The starting design is a 66-residue helical minibinder against a response regulator from Paracoccaceae. All structures and binding effects described here are computational predictions, not measurements.

Target sequence: MKILVVEDNAIIGYDLVAMLEDWGYVAKGPLPSNEEALAEIAAFVPDAVILDIQLKGGVLSDPVADDLTRRGIPFLCLTGFDSDLYDQMPAFADVPHLEKPMGNEALRNAIQALLGSRCTCTAA

Starting binder: SPRYLIDLWDDIFLEFLENPDISADEVIKEQKDAYDENIDKFSDKERRELEAWKRIFVRVVYRLRQ

The binder's first and third helices lie against a target helix running from about Ala10 to Asp22, and against the loops nearby. The first helix covers the target's Ala10, Ile11 and Tyr14. The third reaches the target's Ile12, Pro101, Asp15 and Asp22, and both touch its Phe81. Each mutant is made from the best design so far, the incumbent, and compared with it.

Problem: What verdict would you give D10E/R59L/R63Y?

Solution: Very unfavourable; predicted binding falls sharply, and no reliable bound structure emerges. In the incumbent, binder Asp10 hydrogen-bonds to the backbone of target Ala10 and Ile11, while Arg59 and Arg63 form salt bridges with target Asp15 and Asp22. Lengthening the acid and removing both positive charges could disturb all these anchors.

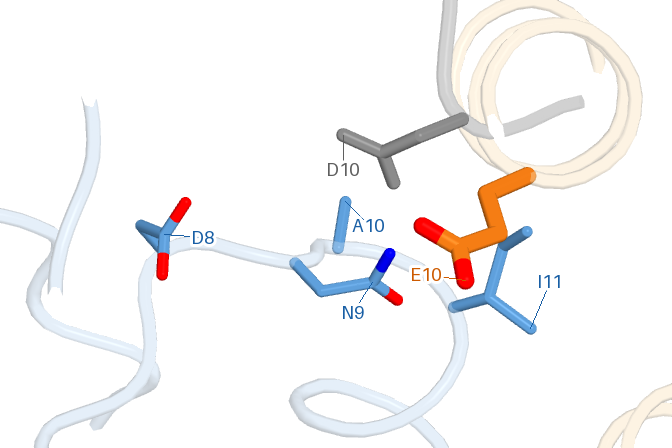
D10E, laid onto the incumbent's pose near target Asn9, Ala10 and Ile11, with the old side chain gray, the new one orange and target residues blue. Here and below, any dashes link polar atoms that lie close in one sampled model; the text goes by what most predictions agree on, which may be fewer bonds.

Problem: Where does R3W/D10V/F13Y stand relative to the incumbent?

Solution: Far behind in predicted binding, with no dependable placement on the target. Binder Arg3 only grazes the target, whereas Phe13 rests on its Ala10, Ile11 and Tyr14. Valine cannot make Asp10's side-chain hydrogen bonds, a plausible cause, though the mutations are not separated.

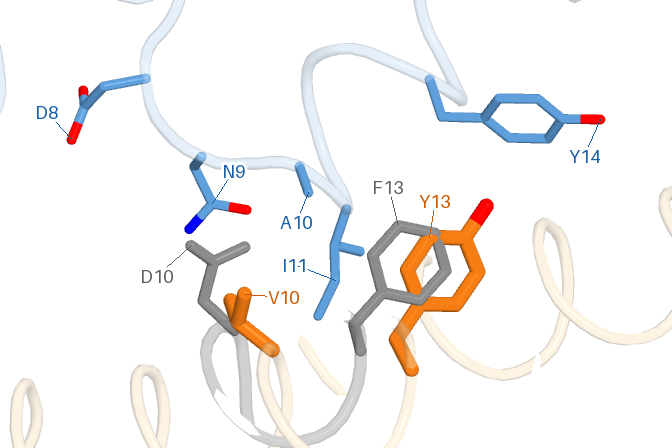
D10V and F13Y beside target Asn9, Ala10, Ile11 and Tyr14.

Problem: Could D25E boost affinity?

Solution: No, binding is predicted to stay level. This position on the binder's second helix has no lasting contact with the target as either acid.

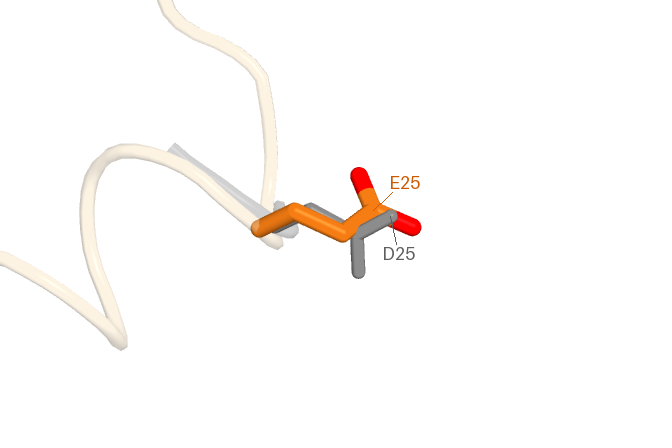
D25E, with no target residue close enough to draw.

Problem: How would you judge D10E/F57Y/R59K?

Solution: Unfavourable; predicted binding goes down. Binder Glu10 gains a salt bridge to target Lys56 and keeps the backbone hydrogen bond to Ala10, but loses the one to Ile11. Binder Leu14 also leaves Ala10. Tyr57 still meets target Ile11, and Lys59 pairs with Asp15 while adding a hydrogen bond to Asn104. The new polar contacts apparently fail to offset the poorer fit.

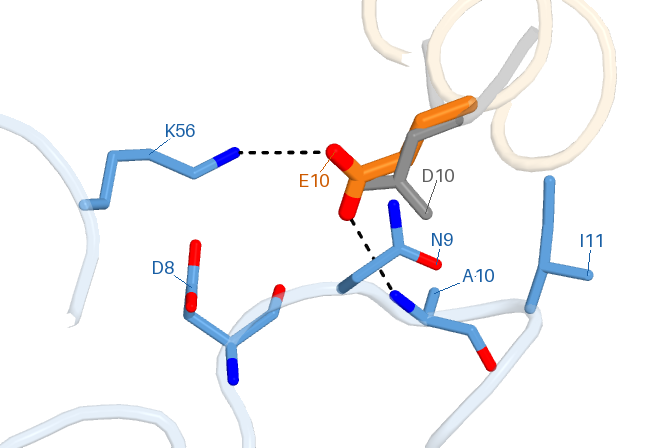
D10E near target Asn9, Ala10, Ile11 and Lys56.

Problem: How does I56V compare with the incumbent?

Solution: Level with it in predicted binding. The smaller side chain on the binder's third helix still lies against target Asp15 and also touches Pro101. Either branched hydrophobic residue seems to suit this spot.

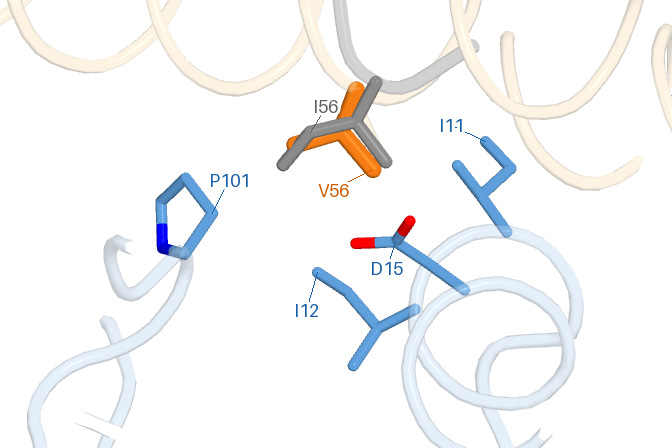
I56V among target Ile11, Ile12, Asp15 and Pro101.

Problem: Could F13Y/L17Y/E49T strengthen binding?

Solution: No, the prediction is about the same. Binder Tyr13 keeps target Ala10 and Ile11 but loses Tyr14, which Tyr17 touches as leucine did. Thr49 keeps the contact with target Phe81. Binder Ile56 gains target Ile11, while Arg63 loses its salt bridge to Asp22. Gains and losses may cancel, and tyrosine at 13 is tolerated in this company.

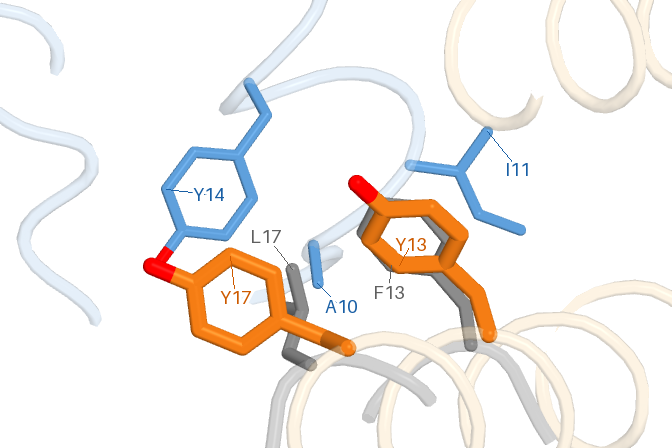
F13Y and L17Y beside target Ala10, Ile11 and Tyr14.

Problem: What is your verdict on V60I?

Solution: Favourable; predicted binding goes up, and this mutant becomes the incumbent. Valine on the binder's third helix rests against target Asp15. Isoleucine keeps that contact and reaches Tyr14 as well, so its extra methyl group probably fills space beside the aromatic ring.

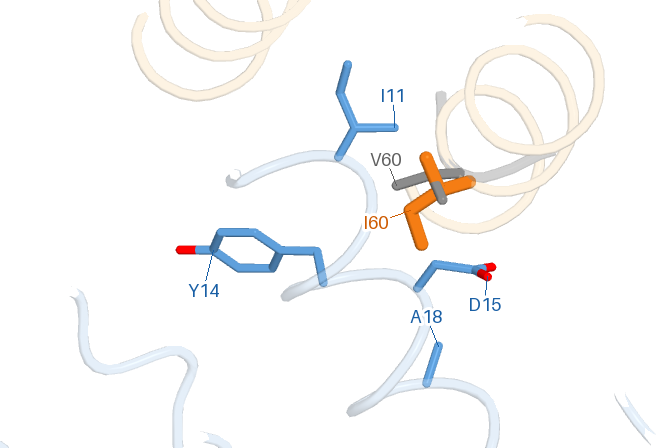
V60I near target Ile11, Tyr14, Asp15 and Ala18.

Problem: Where does F13V/F57W/R63A stand against the incumbent?

Solution: Far behind in predicted binding, and the complex cannot be modelled with confidence. Binder Phe13 and Phe57 both lean on target Ile11, so shrinking one and enlarging the other may spoil their shared fit. Alanine also cannot replace Arg63's pairing with target Asp22.

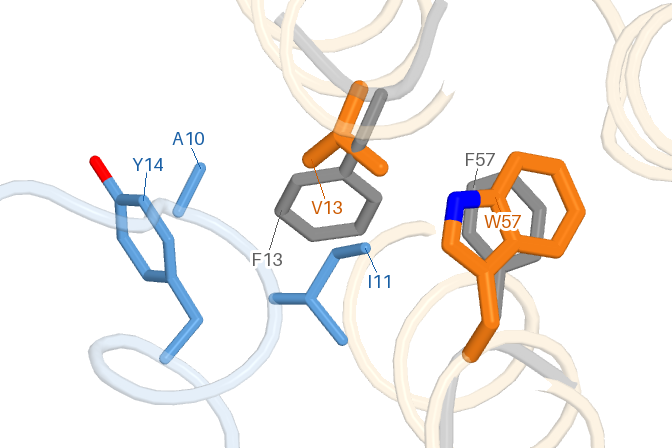
F13V and F57W around target Ala10, Ile11 and Tyr14.

Problem: Could L14M/L50W/W53I raise affinity?

Solution: No, it is predicted to weaken binding greatly. Binder Trp53 spans target Asn9, Ile12 and Pro101, whereas isoleucine only brushes Ile12. Met14 scarcely reaches target Ala10, where leucine sat, and position 50 makes no lasting contact before or after. Binder Asp10 also loses its hydrogen bond to Ile11. Removing the broad indole ring is a likely contributor.

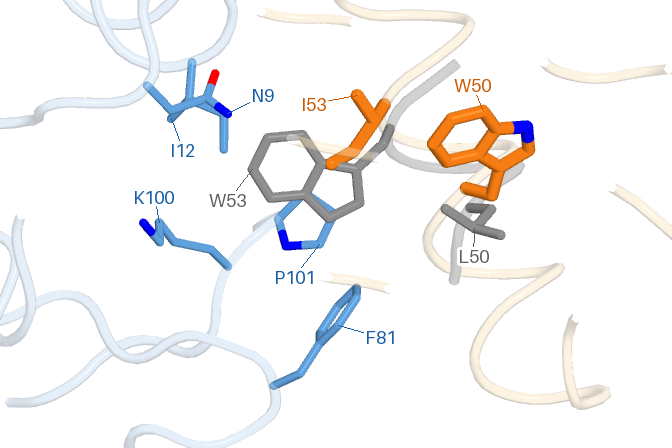
W53I and L50W near target Asn9, Ile12, Phe81 and Pro101.

Problem: What verdict does D10E/F13K/I60M earn?

Solution: Very unfavourable; computed binding drops steeply, with no trustworthy docked arrangement. Binder Lys13 would put a charge where phenylalanine covers the largely nonpolar Ala10, Ile11 and Tyr14 of the target. Asp10's backbone bonds and Ile60's fit against Tyr14 may suffer too, so the blame cannot be assigned.

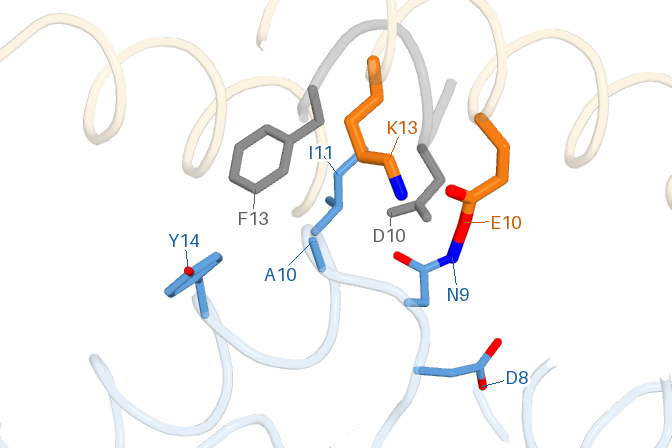
F13K and D10E beside target Asn9, Ala10, Ile11 and Tyr14.

Problem: Where does R59D rank beside the incumbent?

Solution: Behind it in predicted binding. Binder Arg59 forms a salt bridge with target Asp15 and, in this incumbent, a hydrogen bond to Asn104. Aspartate keeps neither. This lone mutation suggests that a short, negative side chain is a poor partner for the target's acid.

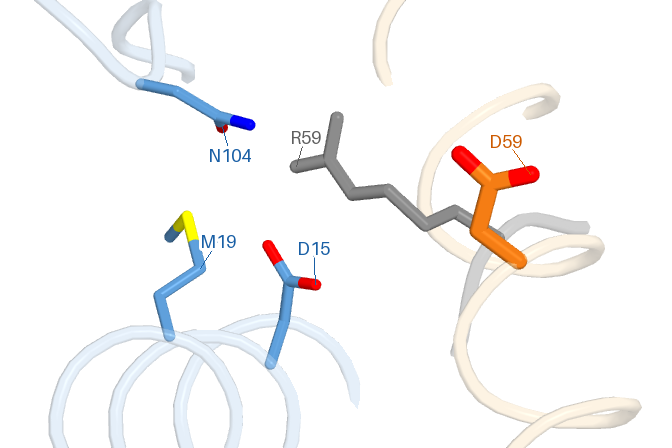
R59D near target Asp15, Met19 and Asn104.

Problem: Could L5M/K45R/F57L improve binding?

Solution: Yes, it is predicted to, and the mutant becomes the incumbent with V60I retained. Binder positions 5 and 45 have no stable target contact before or after. Leu57 sits against target Ile11 as phenylalanine did, and binder Ile56 now joins it there. The smaller leucine may let the helix settle closer, but no mutant isolates its effect.

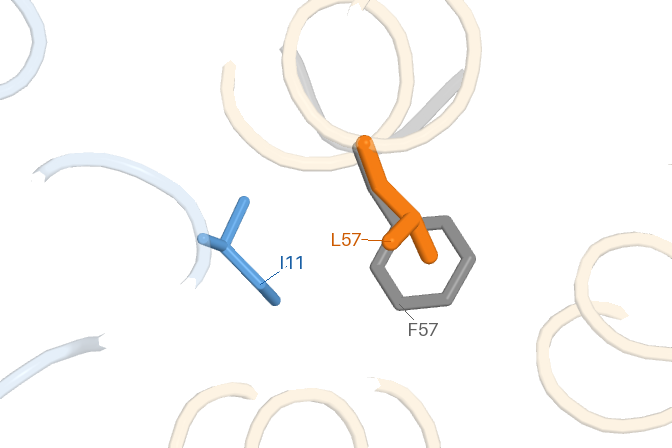
F57L beside target Ile11.

Problem: How would you rate D10H/R59H/R63I?

Solution: Very unfavourable; predicted binding goes far down. Binder His10 touches target Asn9, Ala10 and Ile11 but lacks aspartate's hydrogen bond to Ile11, and Leu14 slips off Ala10. His59 offers target Asp15 a hydrogen bond in place of a salt bridge. Ile63 keeps Ala18 but cannot pair with Asp22. Packing alone seems a poor substitute for these polar anchors.

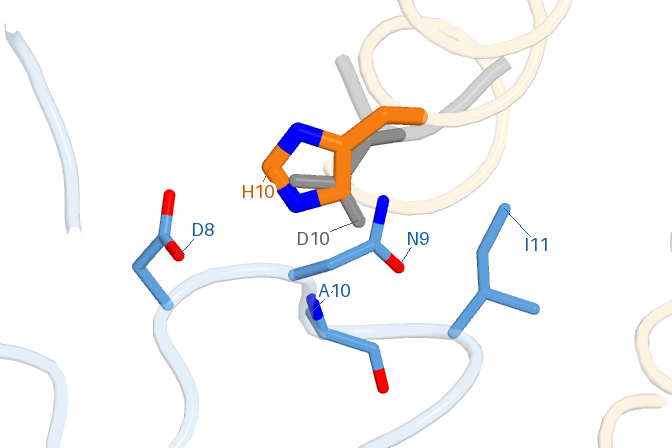
D10H near target Asp8, Asn9, Ala10 and Ile11.

Problem: Where does F13W fall relative to the incumbent?

Solution: Far behind in predicted binding, with no credible bound pose. Binder Phe13 fits against target Ala10, Ile11 and Tyr14. Since tyrosine is tolerated in one mutant, the likely trouble is tryptophan's bulkier double ring.

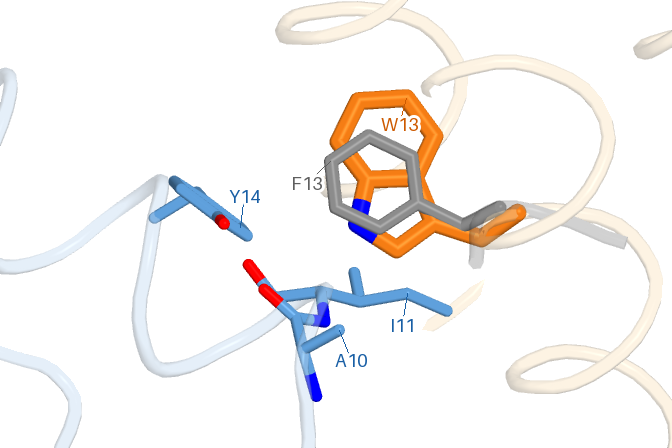
F13W against target Ala10, Ile11 and Tyr14.

Problem: Could A34L tighten binding?

Solution: No, predicted binding stays level. Neither alanine nor leucine at this site on the binder's second helix engages the target, so the added hydrophobic surface has no partner there.

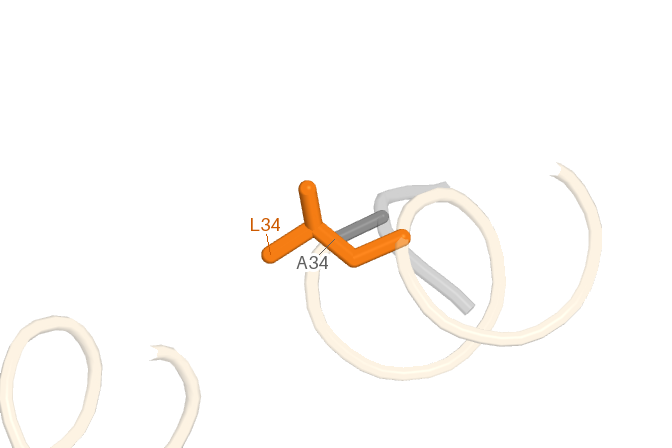
A34L, with no target residue near enough to show.

Problem: What verdict would you give L17M/E49Q/R59K?

Solution: Unfavourable; predicted binding declines. Binder Met17 keeps leucine's contact with target Tyr14, and Gln49 rests on Phe81, which glutamate only skims. Lys59 retains the salt bridge to target Asp15 and adds a hydrogen bond to Asn104. Binder Ile6 and Ile56 also pick up target Phe81 and Ile12, respectively. These contacts do not explain the decline.

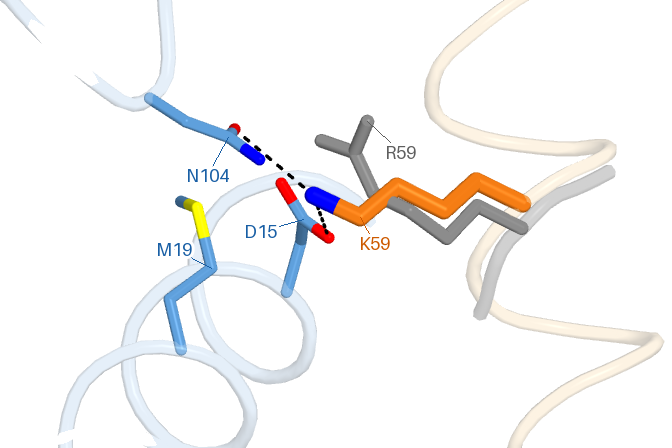
R59K near target Asp15, Met19 and Asn104.

Problem: How does D10R/E49D/R63H compare with the incumbent?

Solution: It trails far behind in predicted binding. Binder Arg10 loses aspartate's backbone hydrogen bonds and merely grazes target Asn9 and Ile11, while Leu14 loses Ala10. His63 keeps target Ala18 but not the salt bridge to Asp22, and position 49 stays marginal. Arginine donates hydrogen bonds, so it is probably ill suited to a backbone site that wants an acceptor.

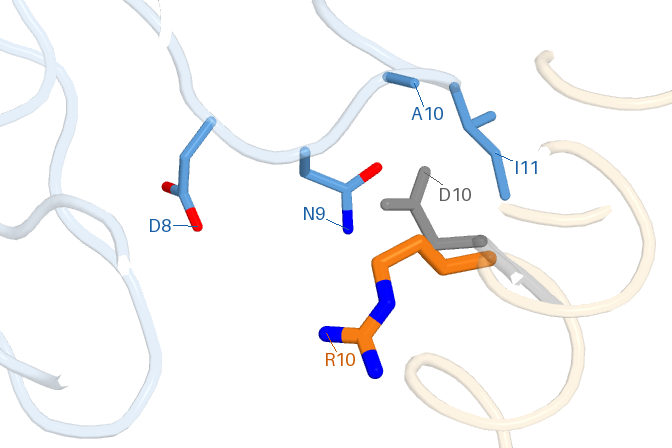
D10R beside target Asp8, Asn9, Ala10 and Ile11.

The best design overall carries L5M/K45R/F57L/V60I. It is predicted to bind far better than the starting design, and its interface is modelled with confidence.

Final binder: SPRYMIDLWDDIFLEFLENPDISADEVIKEQKDAYDENIDKFSDRERRELEAWKRILVRIVYRLRQ

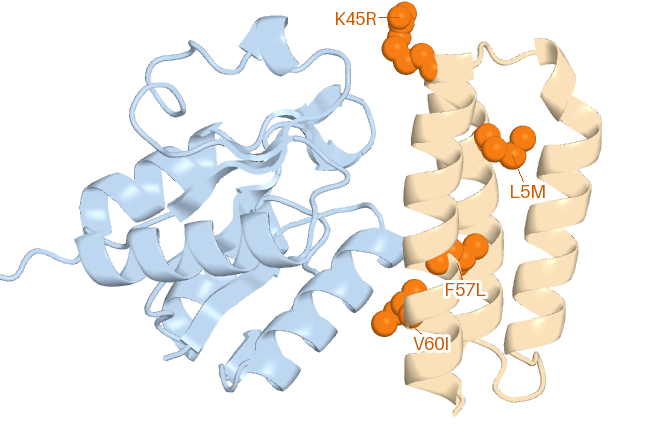
The final complex, with the target pale blue, the binder pale orange and the side chains that differ from the start as orange spheres.

The predictions favour a binder that covers the target's Ala10, Ile11 and Tyr14 with closely fitted hydrophobic side chains. That means phenylalanine at binder position 13, leucines at 14, 17 and 57, and isoleucine at 60, the only gain traced to a single mutation. Isoleucine or valine serves at 56. Trp53, with Ala52 beside it, covers the target's Pro101 and extends to Asn9 and Ile12.

Around that core, the predictions favour Asp10, whose short acid appears to cap the start of the target helix at Ala10 and Ile11. Every mutant replacing it fares worse, although each carries other mutations. Arginines at 59 and 63 match target Asp15 and Asp22. The case for Arg59 is firmer, since it is tested alone and one mutant loses Arg63's salt bridge at no net predicted cost.

The clearest things to avoid are tryptophan at 13 and an acid at 59. Small or charged residues at 13, larger rings at 57, lysine at 59 and a smaller side chain at 53 are suspect, but only on evidence from combined mutations. The substitutions tried on the second helix, away from the target, leave predicted binding about the same.